# Mutating an antibody against a DUF1871 protein

The surface covered by this antibody was largely helical. It mixed exposed leucines and a tyrosine with charged and hydroxyl-bearing side chains, and it ran into a loop at one edge. It belonged to a DUF1871 domain-containing protein from Planctomycetaceae, and the sequence may represent just one domain.

Target: MKLNIENRKYEFVLRSLHERWDPIGIYSEDAPYDEYARYASGVIKLLELGSQVNEIYDYLFSVETLSIGLKGDPKRTLEFAEWIKDSYSDEFK

Starting antibody variable domains: VH: EVQLVESGGGLVQPGGSLRLSCAASGFTLASYGMHWVRQAPGKGLEWVASIILVEDNIYYADSVKGRFTISADTSKNTAYLQMNSLRAEDTAVYYCARGLPVIVFDYWGQGTLVTVSS VL: DIQMTQSPSSLSASVGDRVTITCRASQSIDYRLAWYQQKPGKAPKLLIYSATTLQSGVPSRFSGSRSGTDFTLTISSLQPEDFATYYCQQFFNNTATFGQGTKVEIK

Folding the sequences together gives this model.
């Protein structure tokens, strides 16, 4: 398997969105990582820009409420935004 | 605090060109989307163009497609609307607005007036 | 294109009245609808997004609802500061279309 840095970053964020955030609640061990795939690039762009937690949160909450159309869960989405910012930094410093 | 300040409006002849600026402060432009919405005197709101920087997407209303160009300079935290081949029906107050991955507007500027008249 | 038919064009009401404004989409847009308030000489202000979700800082007397392609903005007890024009806006398919607006006048 080819393991360049860009592919590893994409895989990390893609998996995180499905496994740790999952606002729809569709993740299972055998599920494909396709439901949130179109948002992974946006999240990576924010992380690479060094965006603050509130900016990552604003993007994710807008995805949740405006793109997906859920009521939204501010607490879970903020906690995920905090987690992904720290974890991405640790993983790819 | 989030602030948007439009500038560059004025009087221009039909067929002319004008460039509007929207200076953003209180947030990083590159992390959001920027939009232009116009309002002709005494009329309702009309969406014009959007640049959703976080997703690298640009959209235009059919009425301006091919004549207007939205852009941004992230180093200046400023969005722009280049308006070419202006027509009388382009006369309006032009607002810039902030949004995110969809075309919804959570913060607005004060607007700048564009008048297209002989 | 998606057309948004907003009604009424204007209404007069007294302080304390319940006010209802409706917006109909020409096709399904799910819940991808926003409501804005615009006071004379001012920029619009987002009130409600995703048909029913109140924007931060918006008073709880404002609410939104959806039934199919029919959307409703309700002001449960009209206040003097609610004198304004209200617009619905669809955000389906990477476009935006506003309704024609509803002017709310205080009797």
């Amino acid at each position: 398997m080819k393991l360049n840095i860009e592919n590893r970053k994409y895989e990390f964020v893609l998996r995180s969105l499905h496994e740790r955030w999952d606002p729809i609640g569709i993740y299972s061990e055998d599920a494909p990582y396709d439901e949130y795939a179109r948002y992974a690039s946006g999240v990576i762009k924010l992380l690479e820009l060094g965006s603050q937690v509130n900016e990552i949160y604003d993007y994710l909450f807008s995805v949740e409420t405006l793109s997906i159309g859920l009521k939204g869960d501010p607490k879970r989405t903020l906690e995920f935004a905090e987690w992904i910012k720290d974890s991405y930094s640790d993983e790819f410093k | 605090e989030v602030q948007l300040v439009e500038s560059g409006g004025g009087l221009v002849q039909p067929g002319g060109s004008l460039r509007l600026s929207c200076a953003a402060s209180g947030f990083t432009l590159a992390s959001y989307g920027m939009h232009w919405v116009r309002q002709a005197p005494g009329k309702g709101l009309e969406w014009v163009a959007s640049i959703i920087l976080v997703e690298d997407n640009i959209y235009y209303a059919d009425s301006v497609k091919g004549r207007f160009t939205i852009s941004a300079d992230t180093s200046k935290n400023t969005a722009y609307l280049q308006m070419n081949s202006l027509r009388a029906e382009d006369t309006a107050v032009y607002y810039c607005a902030r949004g995110l991955p969809v075309i919804v507007f959570d913060y607005w500027g004060q607007g700048t007036l564009v008048t297209v008249s002989s | 294109d998606i057309q948004m038919t907003q009604s009424p064009s204007s209404l007069s009401a007294s302080v304390g009245d319940r006010v209802t404004i409706t917006c109909r989409a020409s096709q399904s847009i799910d819940y991808r609808l926003a409501w804005y308030q615009q006071k004379p000489g001012k920029a619009p202000k987002l009130l409600i997004y995703s048909a029913t979700t109140l924007q931060s800082g918006v008073p709880s007397r404002f609410s939104g609802s959806r039934s199919g392609t029919d959307f409703t903005l309700t002001i449960s007890s009209l206040q003097p500061e609610d004198f304004a024009t209200y617009y619905c806006q669809q955000f389906f398919n990477n476009t935006a279309t506003f309704g024609q607006g509803t002017k709310v006048e205080i009797k």

All structures here were computed, and every binding outcome was a prediction drawn from a modelled interface, not a measurement. Residues are numbered sequentially along each chain.

At the outset, the heavy-chain loops covered the target from Gly42 to Leu66, and the light chain met Thr65, Leu66 and Ser67. Each variant was built on and compared with the current lead, initially the starting antibody.

## Tyrosine in place of heavy-chain Phe27

Predicted binding strength for the Tyr27 variant was about level with the current lead. Either ring only grazed target Glu55, so the added hydroxyl apparently had little to work with. The mutation was not kept.

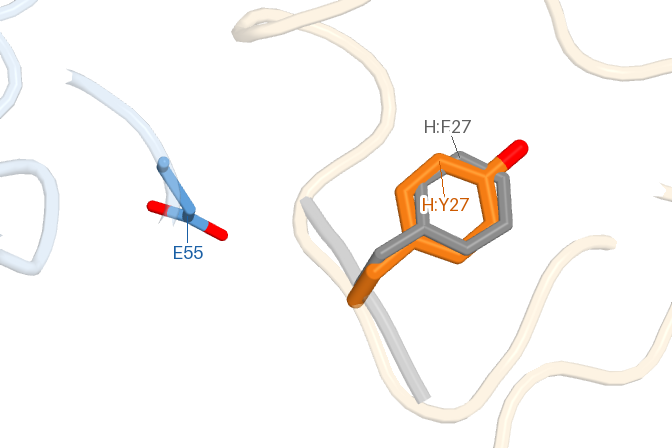
Tyrosine in place of heavy-chain Phe27 near target Glu55, with the old side chain gray, the new one orange and the target blue. The close-ups each come from a single predicted structure, whose polar contacts are dashed; the text counts only contacts that most of the models share.

## Phenylalanine in place of light-chain Arg32

In the Phe32 variant, predicted recognition of the target was poorer, and the lead stood. Arginine had hydrogen-bonded to the backbone of target Ser67, which a phenyl ring cannot do. That loss was a plausible cause, although the variant could not be placed reliably.

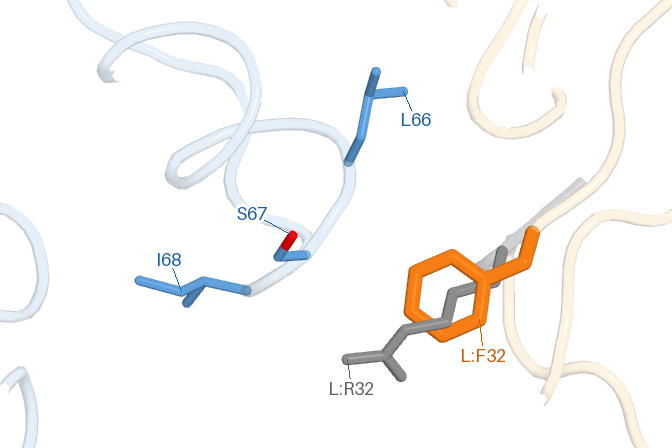
Phenylalanine in place of light-chain Arg32, with target Leu66, Ser67 and Ile68.

## Isoleucine in place of heavy-chain Val102, tyrosine in place of light-chain Arg32

This variant's predicted grip was looser than before, so it was dropped. Valine had rested against target Leu66, and arginine had bonded to the target backbone. With two mutations and an uncertain structure, neither could be blamed alone.

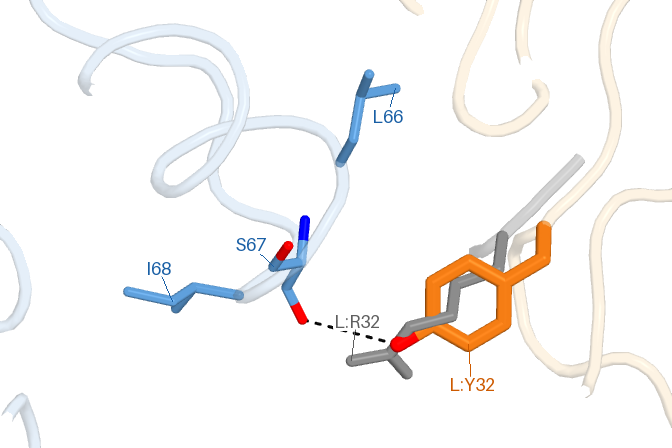
Tyrosine in place of light-chain Arg32, with target Leu66, Ser67 and Ile68.

## Aspartate in place of heavy-chain Ser31

The Asp31 variant was predicted to be a far weaker binder and was discarded. Serine had hydrogen-bonded to target Ser51 while lying against target Glu55. No dependable model emerged, but a larger, negatively charged group beside that glutamate may have been both crowded and repelled.

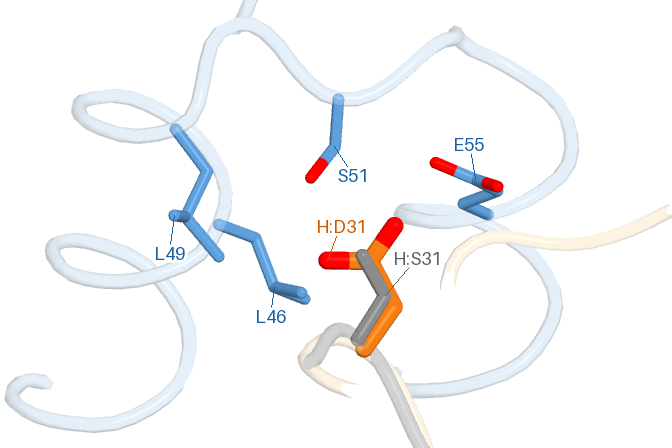
Aspartate in place of heavy-chain Ser31, laid onto the earlier design's pose, with target Leu46, Leu49, Ser51 and Glu55.

## Threonine in place of light-chain Ser50

Threonine here was predicted to be roughly neutral for binding. Serine's hydrogen bond to the backbone of target Thr65 gave way to packing against target Leu66, seemingly an even trade. The lead kept serine.

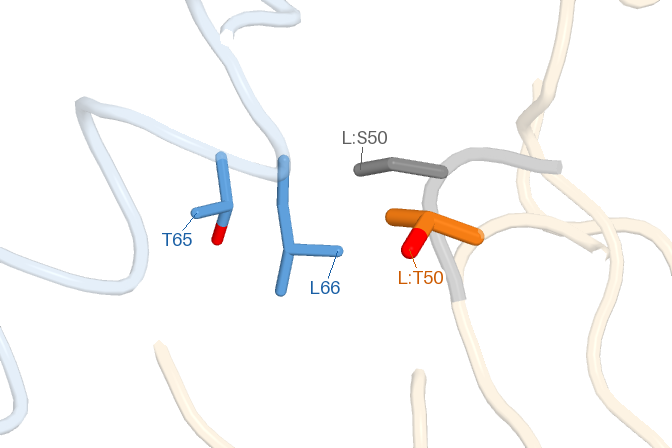
Threonine in place of light-chain Ser50, with target Thr65 and Leu66.

## Isoleucine in place of heavy-chain Ser31

Predicted binding strength for the Ile31 variant was lower than for the current lead, which stayed. Its placement was uncertain, but isoleucine is bulkier than serine and has no hydroxyl to offer target Ser51.

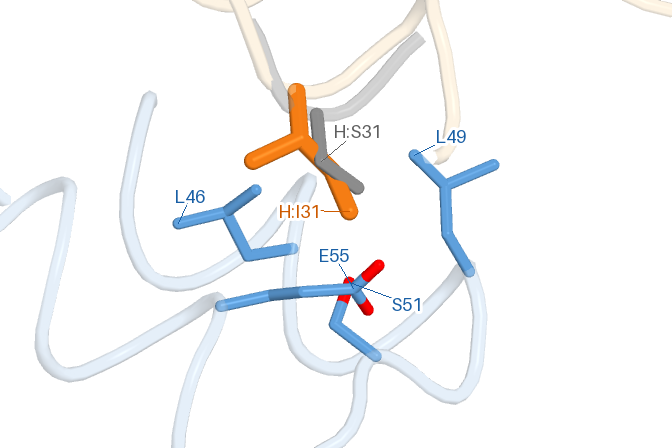
Isoleucine in place of heavy-chain Ser31, with target Leu46, Leu49, Ser51 and Glu55.

## Tryptophan in place of light-chain Thr53

In the Trp53 variant, predicted recognition was better, and it became the current lead. Threonine had scarcely reached target Lys71. The large indole lay against target Leu70 and Lys71 and hydrogen-bonded to the Leu70 backbone, while light-chain Tyr31 gained a bond to the backbone of target Ser67. Fuller engagement of this edge probably helped.

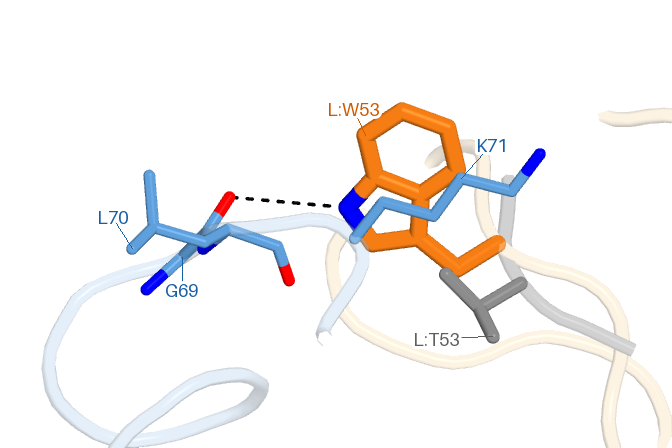
Tryptophan in place of light-chain Thr53, with target Gly69, Leu70 and Lys71.

## Phenylalanine in place of light-chain Tyr49

The Phe49 variant's modelled grip was looser, and it was set aside. This framework tyrosine had covered target Thr65 and Leu66, whereas phenylalanine met Phe61 and Leu66. Light-chain Arg32 and Trp53 gained contacts, but light-chain Tyr31 lost its bonds to the backbone of target Ser67 and Ile68. Removing one hydroxyl seemed to have shifted how the light chain sat.

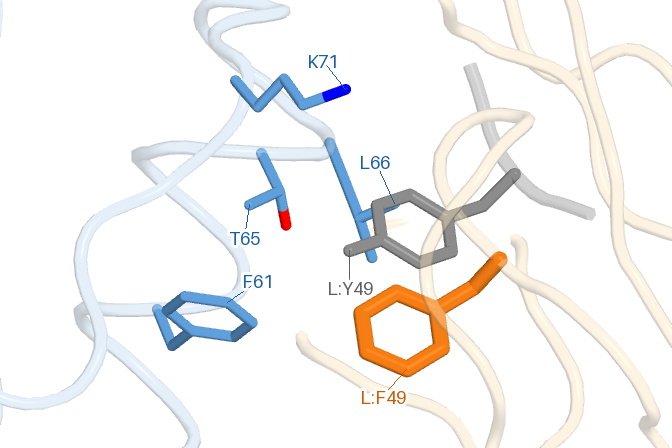
Phenylalanine in place of light-chain Tyr49, with target Phe61, Thr65, Leu66 and Lys71.

## Alanine in place of heavy-chain Thr28, asparagine in place of heavy-chain Ser31

This pair gave a far weaker predicted binder and was not kept. Threonine had bonded to target Glu55 through both backbone and side chain, and serine to target Ser51. Removing both hydroxyls may have undone this polar patch, but the new arrangement was unresolved and the effects inseparable.

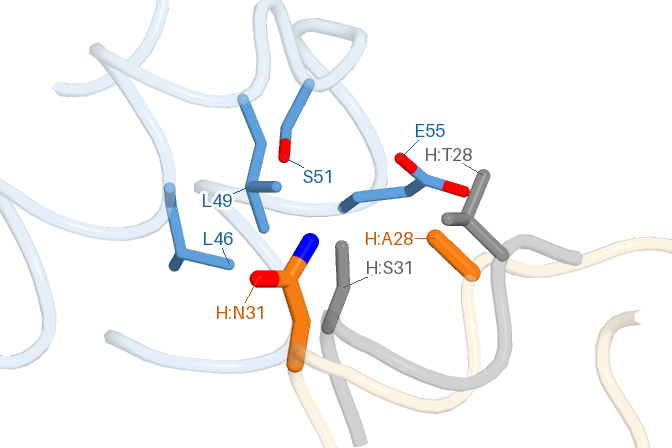
Asparagine in place of heavy-chain Ser31 and alanine in place of heavy-chain Thr28, laid onto the earlier design's pose, with target Leu46, Leu49, Ser51 and Glu55.

## Threonine in place of heavy-chain Ser31, phenylalanine in place of heavy-chain Leu100, glutamine in place of light-chain Tyr49

Together these mutations were predicted to be highly detrimental to binding, leaving the lead unchanged. They altered the contact with target Ser51, the packing against target Asp58 and Ser62, and the aromatic cover over target Thr65 and Leu66. No trustworthy structure showed which mattered most.

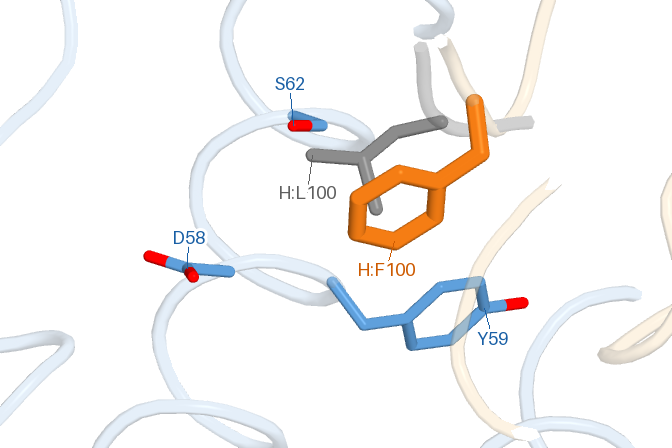
Phenylalanine in place of heavy-chain Leu100, with target Asp58, Tyr59 and Ser62.

## Phenylalanine in place of heavy-chain Ser31

Computed binding strength for the Phe31 variant was lower, so serine remained. The ring touched target Leu46, Leu49, Ser51 and Glu55, but the hydrogen bond to Ser51 vanished, as did the backbone bond from heavy-chain Thr28 to target Glu55. Extra nonpolar contact apparently could not repay those losses.

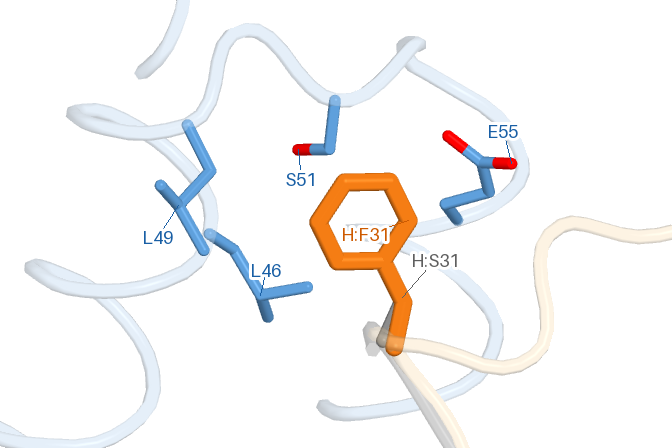
Phenylalanine in place of heavy-chain Ser31, with target Leu46, Leu49, Ser51 and Glu55.

## Asparagine in place of heavy-chain Pro101, asparagine in place of light-chain Tyr31, lysine in place of light-chain Arg32

Predicted recognition improved in this variant, and all three mutations were carried forward. Proline had simply leaned on target Tyr59 and Ser62. Heavy-chain Asn101 kept the Tyr59 contact and hydrogen-bonded to target Ser62 and Ser67, as suits an amide among hydroxyls.

Light-chain Lys32 bonded to the target backbone at Leu66 as well as Ser67. Light-chain Asn31 gave up tyrosine's backbone bonds and only brushed target Gly69, and light-chain Trp53 lost its bond to target Leu70. The new bonds may have outweighed these losses, but no single mutation could be credited.

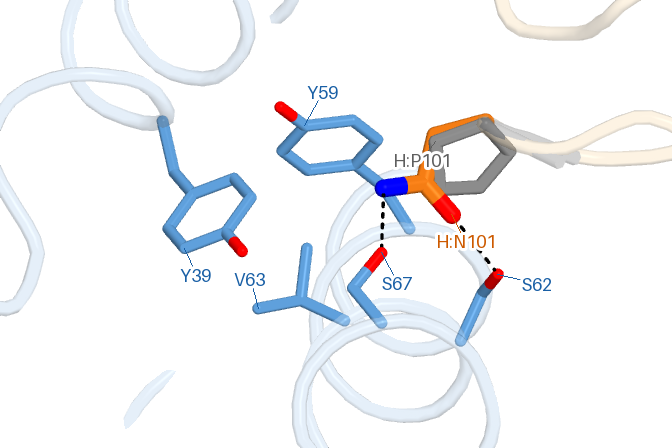
Asparagine in place of heavy-chain Pro101, with target Tyr39, Tyr59, Ser62, Val63 and Ser67.

## Arginine in place of heavy-chain Tyr32, methionine in place of light-chain Tyr49

This variant's predicted grip was looser, and the lead was retained. Arginine formed a salt bridge with target Asp58, replacing tyrosine's hydrogen bond there and its packing against Glu55 and Asp58. Heavy-chain Thr28 and Ser31 also lost hydrogen bonds, and methionine reached target Leu66 but not Thr65. The charge pair apparently did not compensate for the combined losses.

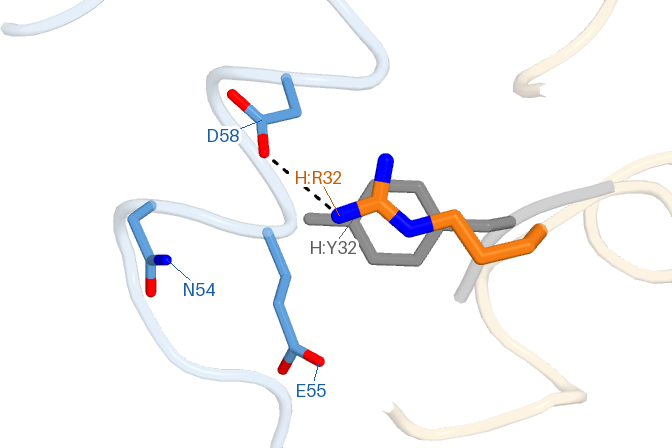
Arginine in place of heavy-chain Tyr32, with target Asn54, Glu55 and Asp58.

## Proline in place of heavy-chain Ile103, serine in place of light-chain Trp53

This combination was predicted to be a stronger binder and became the current lead. Neither heavy-chain residue touched the target consistently. Serine largely surrendered tryptophan's packing against target Lys71, which light-chain Thr52 now hydrogen-bonded, and heavy-chain Ser31 lost a bond to target Glu55. The contacts did not readily explain the gain, though proline may have stiffened CDR-H3.

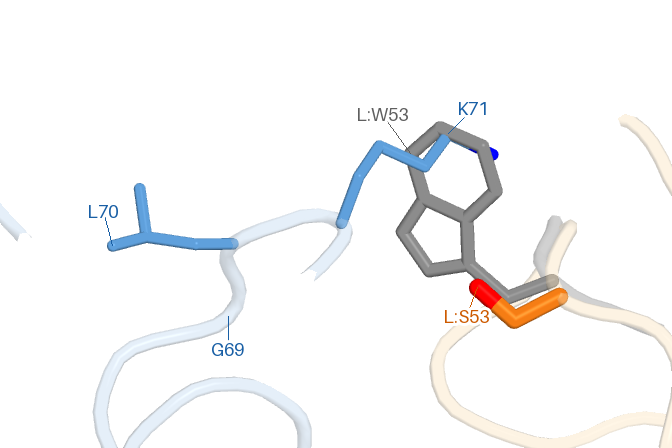
Serine in place of light-chain Trp53, with target Gly69, Leu70 and Lys71.

## Isoleucine in place of heavy-chain Ser31, proline in place of heavy-chain Asn101

These mutations were predicted to be detrimental to binding and were dropped. Isoleucine touched target Leu46 and Glu55 without bonding to Ser51, and heavy-chain Thr28 lost its backbone bond. Proline exchanged hydrogen bonds to target Ser62 and Ser67 for packing against Ser62 and Val63. Either loss of polar contact could have contributed.

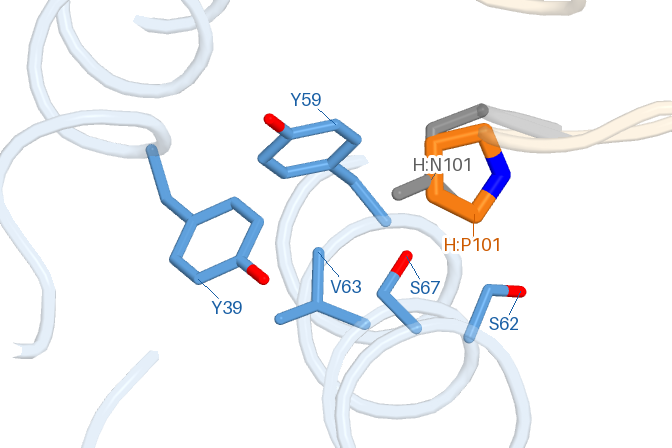
Proline in place of heavy-chain Asn101, with target Tyr39, Tyr59, Ser62, Val63 and Ser67.

## Glutamine in place of heavy-chain Val54, serine in place of heavy-chain Asn101

Predicted binding strength for this variant was far lower, and the lead stood. Serine still bonded to target Ser62 and Ser67. Glutamine, however, kept only Tyr59 from valine's seat on target Gly42, Leu46 and Tyr59, and heavy-chain Glu55 stopped packing against Tyr59. A polar side chain on that hydrophobic patch was the likelier cause, although it was not tested alone.

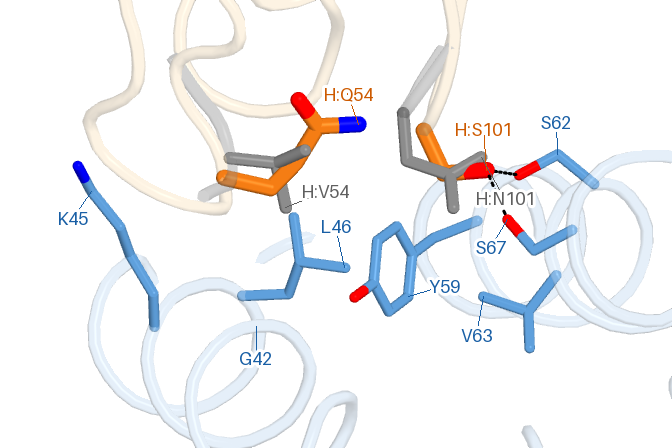
Glutamine in place of heavy-chain Val54 and serine in place of heavy-chain Asn101, with target Gly42, Leu46, Tyr59, Ser62 and Ser67.

## Tyrosine in place of heavy-chain Glu55, isoleucine in place of heavy-chain Val102, serine in place of light-chain Asn31

Predicted recognition was poorer in this variant, which was not adopted. Tyrosine preserved glutamate's bond and packing with target Tyr59, and isoleucine reached target Ser67 as well as Leu66. Serine lost the bond that asparagine had by then formed with the backbone of target Gly69, and heavy-chain Val54 slipped off target Leu46. Either loss might have mattered.

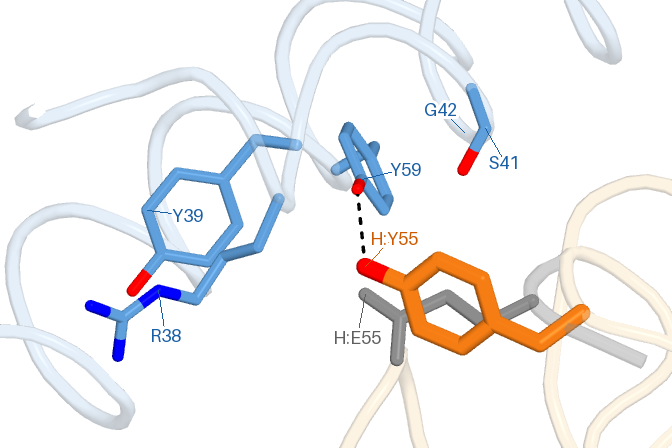
Tyrosine in place of heavy-chain Glu55, with target Arg38, Tyr39, Ser41, Gly42 and Tyr59.

## Valine in place of heavy-chain Leu100

The Val100 variant's predicted grip was tighter, and it became the current lead. Leucine had lain against target Asp58 and Ser62, whereas valine met Tyr59 and Ser62. The shorter side chain may have fitted better against an aromatic ring than leucine had beside a carboxylate, even though heavy-chain Val54 lost contact with target Gly42.

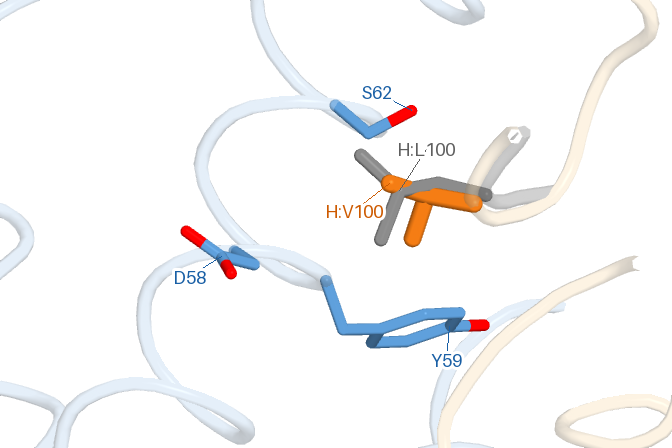
Valine in place of heavy-chain Leu100, with target Asp58, Tyr59 and Ser62.

## The final design and the target's preferences

That last lead was the best overall, with a confidently modelled interface and far better predicted binding than the starting antibody. It carried heavy-chain Val100, Asn101 and Pro103, and light-chain Asn31, Lys32 and Ser53.

Final design: VH: EVQLVESGGGLVQPGGSLRLSCAASGFTLASYGMHWVRQAPGKGLEWVASIILVEDNIYYADSVKGRFTISADTSKNTAYLQMNSLRAEDTAVYYCARGVNVPVFDYWGQGTLVTVSS VL: DIQMTQSPSSLSASVGDRVTITCRASQSIDNKLAWYQQKPGKAPKLLIYSATSLQSGVPSRFSGSRSGTDFTLTISSLQPEDFATYYCQQFFNNTATFGQGTKVEIK

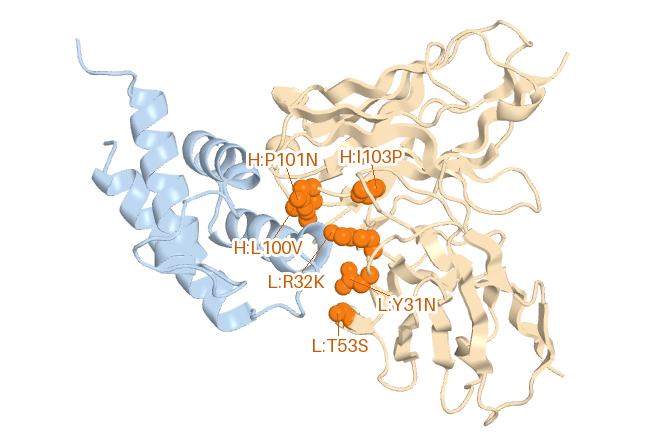
The final complex, with the target pale blue, the antibody pale orange and side chains that differ from the start as orange spheres.

Around target Ser51, Glu55 and Asp58, the predictions favored hydroxyl-bearing residues: heavy-chain Thr28, Ser31 and Tyr32. The small serine looked especially important, since every variant replacing it fared worse. Target Lys45 remained paired with heavy-chain Asp56, which was never varied.

Over target Leu46 and Tyr59, the predictions favored compact hydrophobic side chains, heavy-chain Val54 and Val100. Target Leu66 was enclosed by heavy-chain Val102 and Val104 and light-chain Tyr49 and Phe91. Target Ser62, Ser67 and the nearby backbone appeared to suit hydrogen-bonding partners such as heavy-chain Asn101 and light-chain Lys32, while a large ring at light-chain position 53 was dispensable.

The predictions argued against bulk or negative charge at heavy-chain position 31, aromatic rings at light-chain position 32, replacing light-chain Tyr49 and, more tentatively, a long polar side chain at heavy-chain position 54.